The antibody Fv studied here covers a mixed surface on a bacterial Pleckstrin homology domain-containing protein from Actinomycetes: a helix leading into an arginine-rich loop, beside strands and loops that expose hydrophobic and aromatic side chains.

Target sequence: MALAETTPAALVIRLEGLRRTFGRRRPLTIPWANVQQVYADERVARAYPGARWGVATHFPGVITLGSFRRAGRRTFWDVRDPARAIVVELSGEKYDRLVLEVADPARTLAAIEGARR

Starting binder: VH: QVQLQESGPGLVKPSETLSLTCTVSGGSVSSEDYLWGWIRQPPGKGLEWIGSIIKGVPPFYNPSLKSRVTISVDTSKNQFSLKMNSMTAADTAVYYCARLRNMYDDDTGDPLGWTFDYWGQGTLVTVSS VL: QSALTQPPSVSGAPGQRVAISCTGSSANIYYGYGFHWYQQLPRTAPKLLIYGNDKRPSGVPDRFSGSQSGTSASLVITGLQPEDEADYFCQSWDYSHSAWVFGTGTKVTVL

Computed backbone of the complex, before any changes:
């Protein structure tokens, strides 16, 4: 699962294991100005992610992992259980959207909303 | 250092199934850090990726070969394997196993793409009646 | 397009410079992934020579260098030596086919 942490200046996304192997080695640090929206939506997390852009896999009902591209939008996915996924909408970043499985979506969303100004 | 060694038959009859095994030493096929792959090279010609596997993810296959290729891993023997159905003379090639590594920019941590950083010595497979 | 296009051969005298082109398409231009190069000596497996367009693994001499411009990559060998006579392949990801693709290969001949 992904770890979403907050600092006064930024949202920090850490990837480990397979997620790091298919994503990036260092934490993704996103200035709050670049975070447009964060929410949970199981329908979005189950959706077709687009064409595999990097090395990635999408088996409906099983796993969506890696980088995808659809209609010019670039997305990163780390989802086995869509009910535990959060969606992070971005601007000014390499990705336009992150769809990330976290341990507790409600707690994670509350922490992110509390840290955003 | 990781080492890879292909094993299997050097001669396959047309329409039959090729079965090759790659034995890994100095590393683990169950590592979450690497893909394990098969590549072939017809005599005097270029390289073609066949497919690759990493534990916990469905195998990745070259779309042009996907209908007749199966790649699997045996963690107890530290091996991964290739099966290719319906062999023809056009499938005559040297078959390599290799490790794939996603390379990263040391400064940014951004991925630079996957390389085949260690290769077996290759095994010639001839398809002939 | 399923393969990267390379010239079939290039040649040079010892000490000279040769360049090998690798022509891709927009399908090879994606998300930070670079072009990679392999050297294949006669009757041996390929060996990683350049990764991420321009980076050398440990043990690769600095007379080997790489670059990328647009949808193409280039490998340059300066100070050409007899042991550089080999086949050279570029490699990239093709996101439209979701496949790793190799170049058609270039034989370098040292005169």
């Amino acid at each position: 699962m992904a770890l979403a942490e907050t600092t006064p200046a930024a949202l920090v996304i850490r990837l480990e294991g397979l997620r790091r192997t298919f994503g990036r080695r260092r934490p993704l640090t996103i200035p709050w100005a670049n975070v447009q929206q964060v929410y949970a939506d199981e329908r979005v997390a189950r959706a077709y992610p687009g064409a595999r852009w990097g090395v990635a896999t999408h088996f409906p009902g099983v796993i969506t992992l890696g980088s995808f591209r659809r209609a010019g939008r670039r997305t990163f996915w780390d989802v086995r259980d869509p009910a535990r996924a959060i969606v992070v909408e971005l601007s000014g970043e390499k990705y336009d959207r992150l769809v990330l499985e976290v341990a507790d979506p409600a707690r994670t969303l509350a922490a992110i909303e509390g840290a955003r100004r | 250092q990781v080492q890879l060694q292909e094993s299997g038959p050097g001669l396959v009859k047309p329409s039959e199934t090729l079965s090759l095994t790659c034995t890994v030493s100095g590393g683990s096929v169950s590592s979450e850090d690497y893909l394990w792959g098969w590549i072939r090279q017809p005599p005097g010609k270029g390289l073609e990726w066949i497919g690759s596997i990493i534990k916990g993810v469905p195998p990745f296959y070259n779309p042009s070969l996907k209908s007749r290729v199966t790649i699997s891993v045996d963690t107890s023997k530290n091996q991964f394997s290739l099966k290719m159905n319906s062999m023809t003379a056009a499938d005559t090639a040297v078959y390599y196993c290799a490790r794939l590594r996603n390379m990263y920019d040391d400064d940014t941590g951004d991925p630079l793409g996957w390389t085949f950083d260690y290769w077996g010595q290759g095994t010639l497979v001839t398809v002939s009646s | 397009q399923s393969a990267l296009t390379q010239p079939p051969s290039v040649s040079g005298a010892p000490g000279q410079r040769v360049a090998i082109s690798c022509t891709g398409s927009s399908a090879n231009i994606y998300y930070g992934y670079g072009f990679h190069w392999y050297q294949q000596l006669p009757r041996t497996a390929p060996k990683l020579l350049i990764y991420g367009n321009d980076k050398r693994p440990s043990g690769v001499p600095d007379r080997f260098s790489g670059s990328q411009s647009g949808t193409s990559a280039s490998l340059v060998i300066t100070g050409l030596q007899p042991e550089d006579e080999a086949d050279y392949f570029c490699q990239s990801w093709d996101y439209s086919h979701s496949a790793w693709v190799f170049g058609t290969g270039t034989k370098v001949t040292v005169l």

All structures and outcomes below are computed predictions, untested by experiment. Residues labelled heavy or light belong to the binder and are numbered sequentially along each chain. Each design is built on, and compared with, the best so far, called the reference.

## Design 1

Heavy D33->N alters a salt bridge partner of target R20, heavy F60->R replaces a ring lying against target F22, V55, A56 and T57, and light Y95->A removes one touching target W53. If these mutations are made, binding is likely to be far poorer. No reliable binding pose emerges; placing a charge on a hydrophobic patch is one plausible cause.

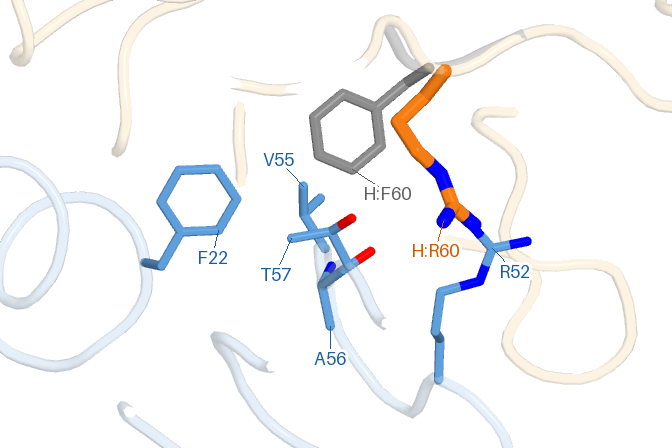
Heavy F60->R, overlaid on the reference pose near target F22 and V55, with the old side chain gray, the new one orange and target residues blue. Dashes in these pictures mark polar contacts in a single prediction; the text goes by what most predictions agree on, which may be fewer bonds.

## Design 2

Heavy Y104->L replaces a tyrosine that hydrogen-bonds to the target backbone at R20 and T21 and rests against R24 and R25. Heavy D110->G removes the acid paired with target R24 and K94, and light Y33->D changes a residue grazing target G54 and V55. With these introduced, predicted affinity falls sharply. The binder's placement becomes uncertain, perhaps because its hold on the basic loop is lost.

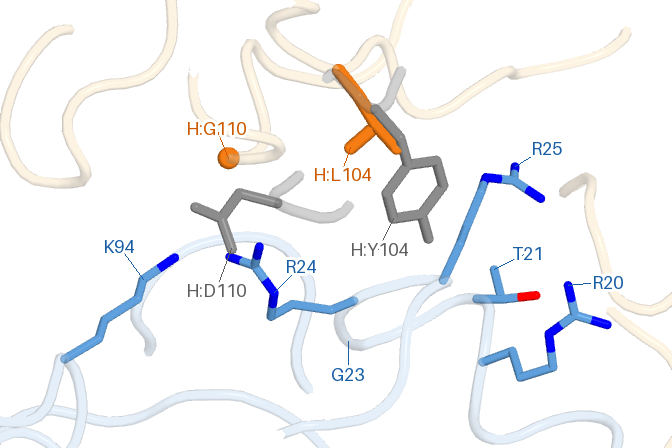
Heavy Y104->L and D110->G beside target R20, R24, R25 and K94.

## Design 3

Heavy P58->L changes a proline against target F59 and I63. Light Y31->L replaces a ring that contacts target W53 and hydrogen-bonds to target Y95. Following these mutations, the binder is predicted to bind much more weakly. No dependable complex is found; leucine supplies neither proline's rigidity nor tyrosine's hydroxyl, and either might matter.

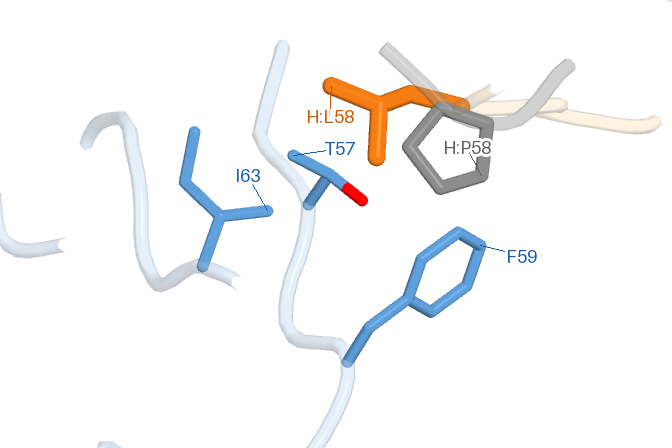
Heavy P58->L near target T57, F59 and I63.

## Design 4

Heavy F60->V shrinks the side chain on the target's F22 and V55 patch, and heavy G109->Q alters a glycine whose backbone bonds to that of target R25. If tested, this design should come out far behind the reference. Its pose is unresolved, but valine may be too short to cover the patch.

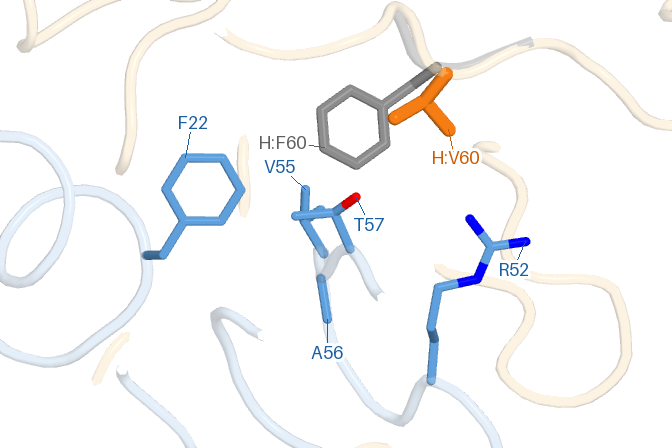
Heavy F60->V, overlaid on the reference pose near target F22 and V55.

## Design 5

Heavy E32->V changes a residue that lies against target G17 and L18 and bonds through its backbone to target T21. Light Y33->W enlarges the ring skimming target G54 and V55. If both are made, binding is likely to be poorer. With no trustworthy pose, contacts cannot explain why.

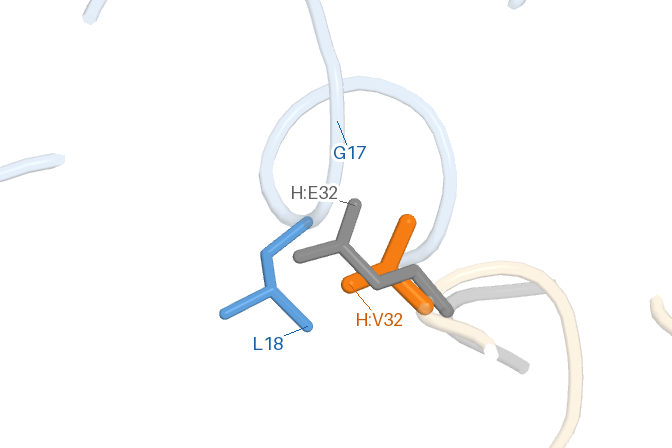
Heavy E32->V beside target G17 and L18.

## Design 6

Heavy G109->Y adds a ring beside target R25, light S98->T modifies a hydrogen bond partner of target R52, and light W100->F reduces the ring on target V55. With these introduced, computed affinity drops steeply. The complex is poorly defined, so crowding and lost packing both remain possible causes.

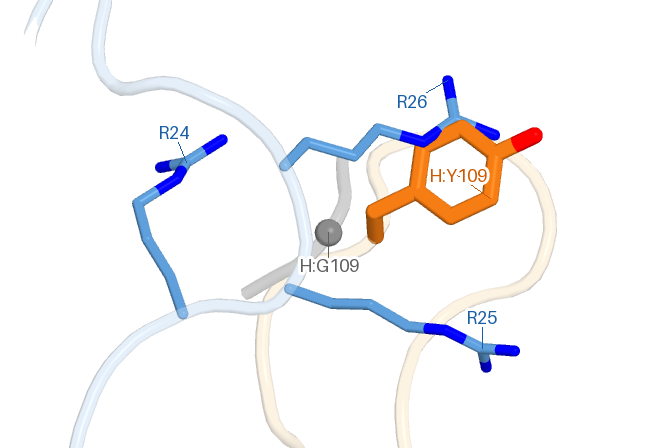
Heavy G109->Y, overlaid on the reference pose near target R24, R25 and R26.

## Design 7

Heavy D33->Y removes the acid facing target R20, heavy D106->R changes a residue whose backbone bonds to target R26, and light Y31->R replaces the ring against target W53 and Y95. Following these mutations, much weaker binding is expected. No clear pose results, possibly because losing acids and adding arginines creates repulsion from this basic surface.

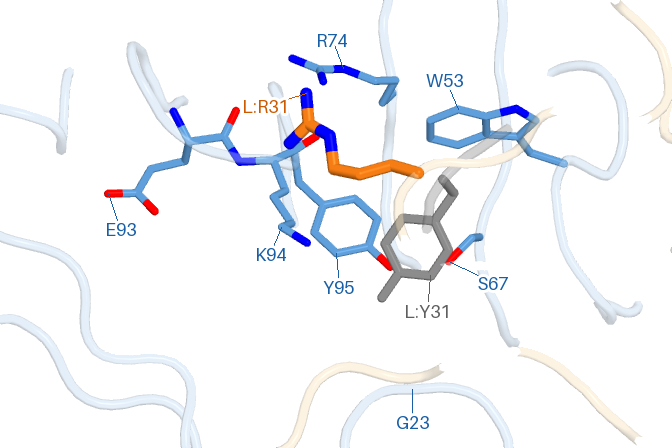
Light Y31->R, overlaid on the reference pose near target W53, R74, K94 and Y95.

## Design 8

Heavy P58->M replaces the proline on target F59 and I63. Light Y30->I and light W93->L replace rings touching target W53 and target G54 and V55, respectively. If tested, this design should trail the reference by a wide margin. It cannot be placed reliably; the aliphatic replacements may cover the target's W53 loop less well than flat rings.

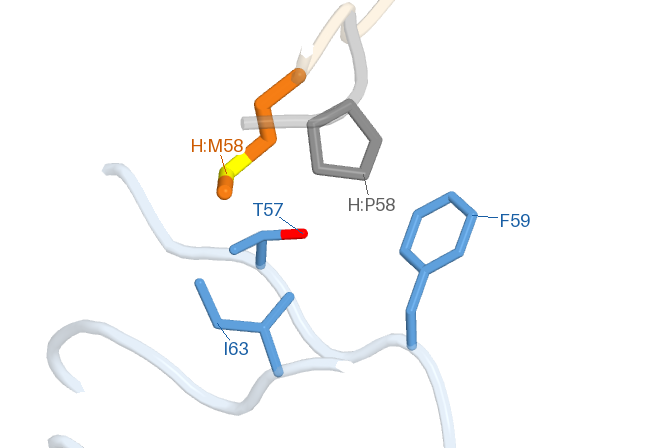
Heavy P58->M, overlaid on the reference pose near target F59 and I63.

## Design 9

Heavy Y61->W changes a residue with no lasting target contact, and light Y33->Q replaces the ring grazing target G54 and V55. If these mutations are made, binding is likely to be better, and this design becomes the reference.

Neither new side chain engages the target consistently. Nearby, light Y31 gains a hydrogen bond to target R24 and stops packing against target W53. The benefit may be indirect, and the contacts do not show which mutation provides it.

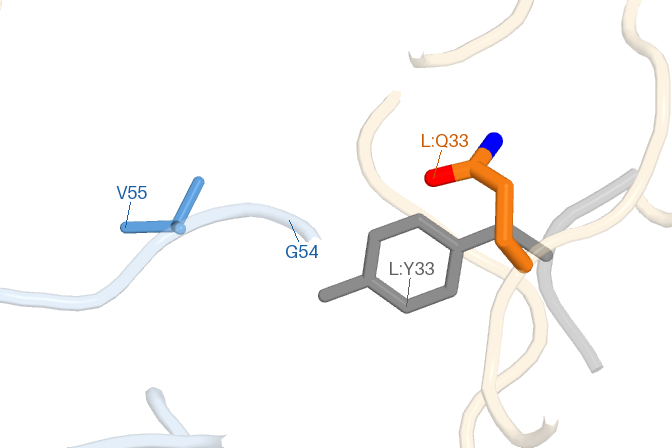
Light Y33->Q near target G54 and V55.

## Design 10

Light Y30->W enlarges a ring that rests on target W53 and bonds to its backbone. Light Q33->Y restores tyrosine where glutamine makes no stable contact. With these introduced, predicted affinity rises, and both join heavy W61 in the new reference.

Light W30 spreads across target W53, S67, F68, R69, R74 and Y95 and hydrogen-bonds to the target K94 backbone, while light Y33 now leans on target W53. Light I29 gains a hydrogen bond with target R69, light W93 gains one with target R52, and heavy P111 meets target R24, although heavy I54 and V57 lose some packing. The larger indole probably fills this aromatic and basic site better, but its effect is not isolated.

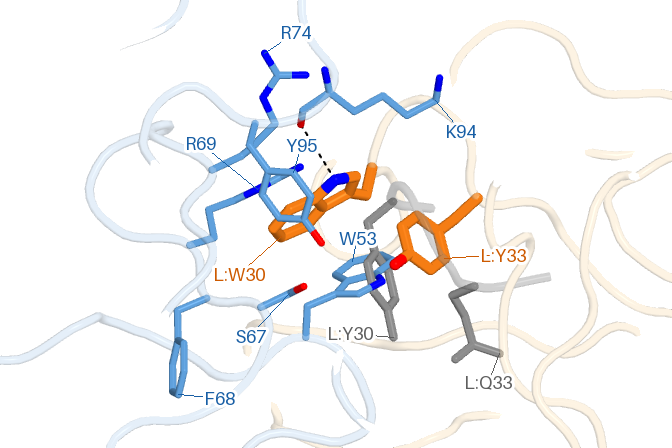
Light Y30->W and Q33->Y with target W53, F68, R74, K94 and Y95.

## Design 11

Heavy D110->E lengthens the acid paired with target R24 and K94. Light P57->A and light H97->R change residues without persistent target contacts. Following these mutations, the binder is predicted to bind more strongly, and all three enter the reference.

Heavy E110 keeps the salt bridges, and heavy Y104 gains a hydrogen bond to the target R25 backbone. Glutamate's reach may let CDR-H3 settle better, though the light mutations, still without stable contacts, could contribute indirectly.

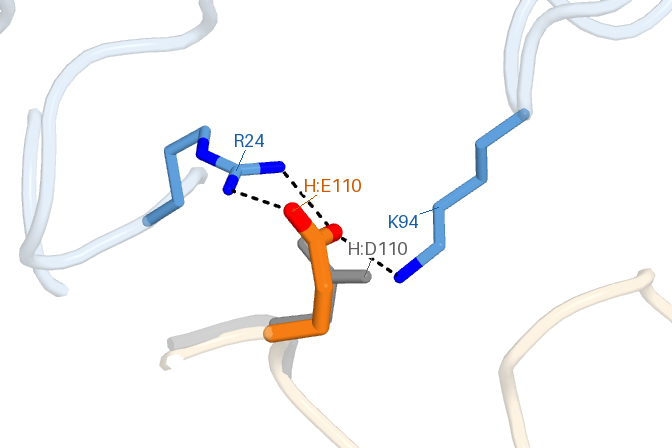
Heavy D110->E with target R24 and K94.

## Design 12

Heavy W61->Y reverts a residue that only brushes target R52. Light W30->Y reverts the tryptophan lying among target W53, S67, F68, R74, K94 and Y95. If tested, this design should fall far behind the reference.

Light Y30 retains packing only with target W53 and R74, and its hydrogen bond goes to the target backbone at F68 instead of K94. This smaller footprint is the likely cause, although the heavy reversion may share the blame.

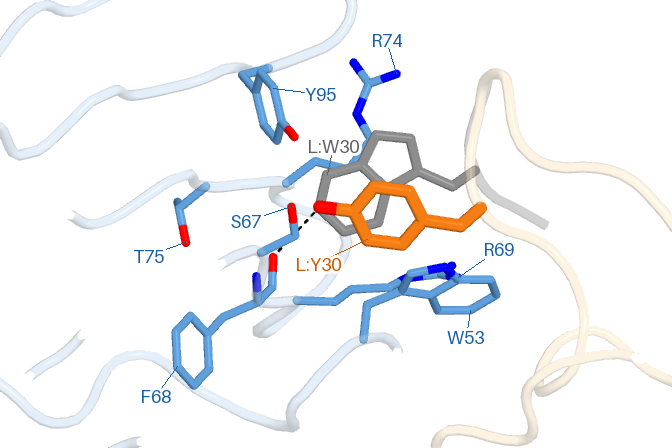
Light W30->Y among target W53, F68, R74 and Y95.

## Design 13

Heavy D33->E lengthens an acid that now merely grazes target T21, and heavy G109->N adds a side chain where glycine skims target R24 and R26. If both are made, binding is likely to be comparable, so the reference stays.

Heavy N109 hydrogen-bonds to target R25 and rests on target R26, but heavy P111 loses its packing with target R24, and heavy E33 remains peripheral. Gains and losses may cancel.

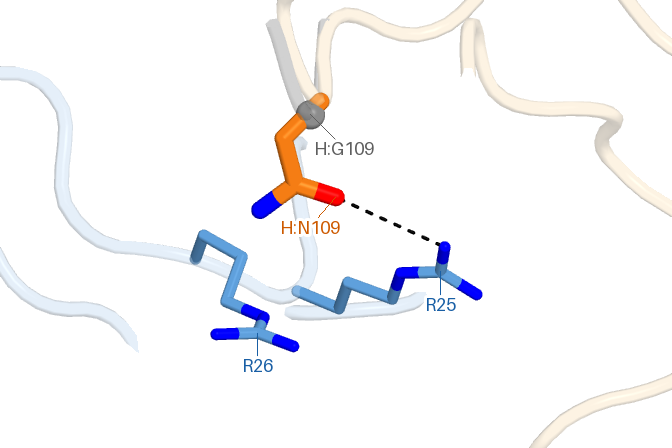
Heavy G109->N beside target R25 and R26.

## Design 14

Heavy F60->W enlarges the ring on target F22 and V55, and light S26->Y replaces a serine in faint contact with target R69. With these introduced, modelled affinity falls.

Heavy W60 adds contacts with target R52 and A56, including a hydrogen bond to the latter's backbone, and the light Y26 backbone bonds to target R69. These additions do not explain the decline, though the extra bulk might introduce strain.

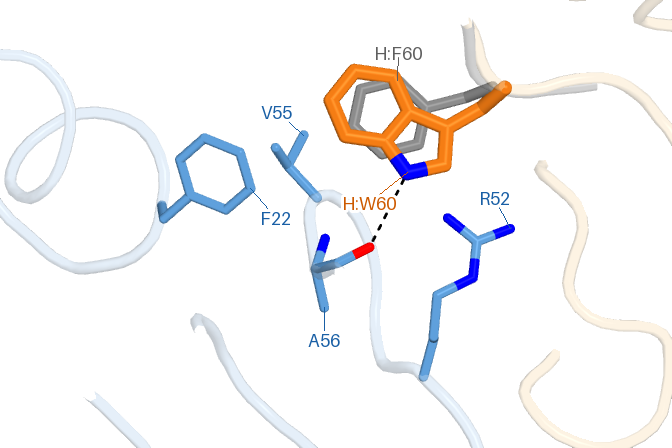
Heavy F60->W against target F22, R52, V55 and A56.

## Design 15

Light W30->Y shrinks the ring in the target's F68 and R74 site, and light Y33->I replaces one on target W53. Light W93->D replaces an indole that covers target R52, W53 and G54 and bonds to the R52 backbone. Following these mutations, predicted binding is far weaker. No credible pose remains, plausibly because so much aromatic packing around target W53 disappears at once.

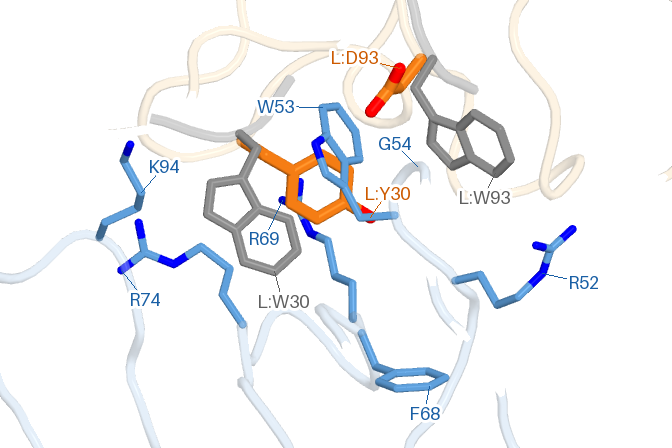
Light W30->Y and W93->D, overlaid on the reference pose near target R52, W53 and R74.

## Design 16

Heavy Y104->V removes a ring that lies along target R25 and bonds to its backbone, while light W30->Y again changes the indole beside target W53. If tested, this pair should finish far behind the reference. The geometry is uncertain, but smaller side chains may loosen both chains' hold.

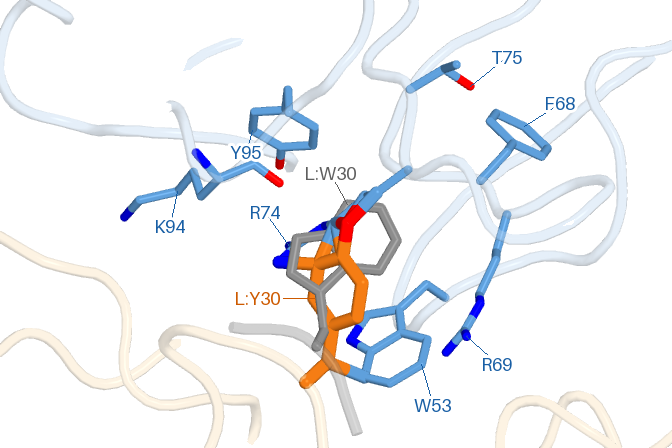
Light W30->Y near target W53, F68, R74 and K94.

## Design 17

Heavy I54->L reshapes a side chain on target L18, and light W93->D replaces the indole over target R52, W53 and G54. If these mutations are made, binding is likely to be much poorer. The binder finds no well-defined position. Aspartate probably cannot replace the ring's packing, even near an arginine, though it is never tried alone.

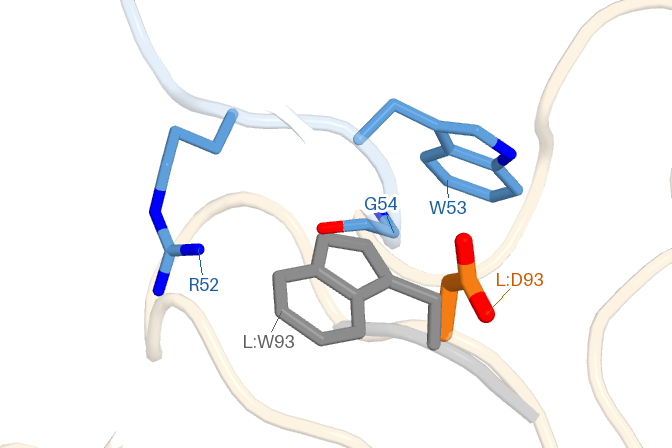
Light W93->D, overlaid on the reference pose near target R52, W53 and G54.

## What the target wants

The best binder is design 11, predicted to bind far better than the start. It carries heavy Y61->W and D110->E, and light Y30->W, P57->A and H97->R.

Final binder: VH: QVQLQESGPGLVKPSETLSLTCTVSGGSVSSEDYLWGWIRQPPGKGLEWIGSIIKGVPPFWNPSLKSRVTISVDTSKNQFSLKMNSMTAADTAVYYCARLRNMYDDDTGEPLGWTFDYWGQGTLVTVSS VL: QSALTQPPSVSGAPGQRVAISCTGSSANIWYGYGFHWYQQLPRTAPKLLIYGNDKRASGVPDRFSGSQSGTSASLVITGLQPEDEADYFCQSWDYSRSAWVFGTGTKVTVL

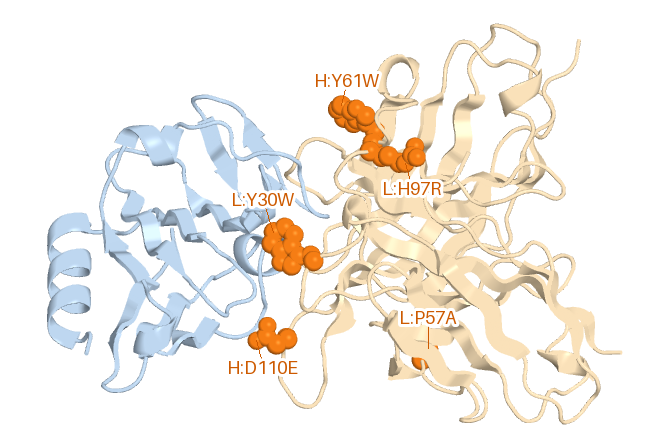
The final complex, with the target pale blue, the binder pale orange and side chains that differ from the start as orange spheres.

The predictions favor aromatic light chain residues around target W53: light W30 reaching toward target F68, R74 and Y95, supported by light Y33, W93, Y95 and W100. On the target's hydrophobic patch of L18, F22, V55 and F59, they favor keeping heavy I54, P58 and F60. For the basic loop, they favor heavy Y104 along target R25 and an acid at heavy 110, glutamate in the best design, bridging target R24 and K94.

They disfavor trading the central rings for small or charged side chains, and removing acids that face the target's basic residues. Extra contacts alone are no guarantee, as heavy W60 and N109 illustrate. Because every design combines mutations, each of these preferences is an inference about a position's role.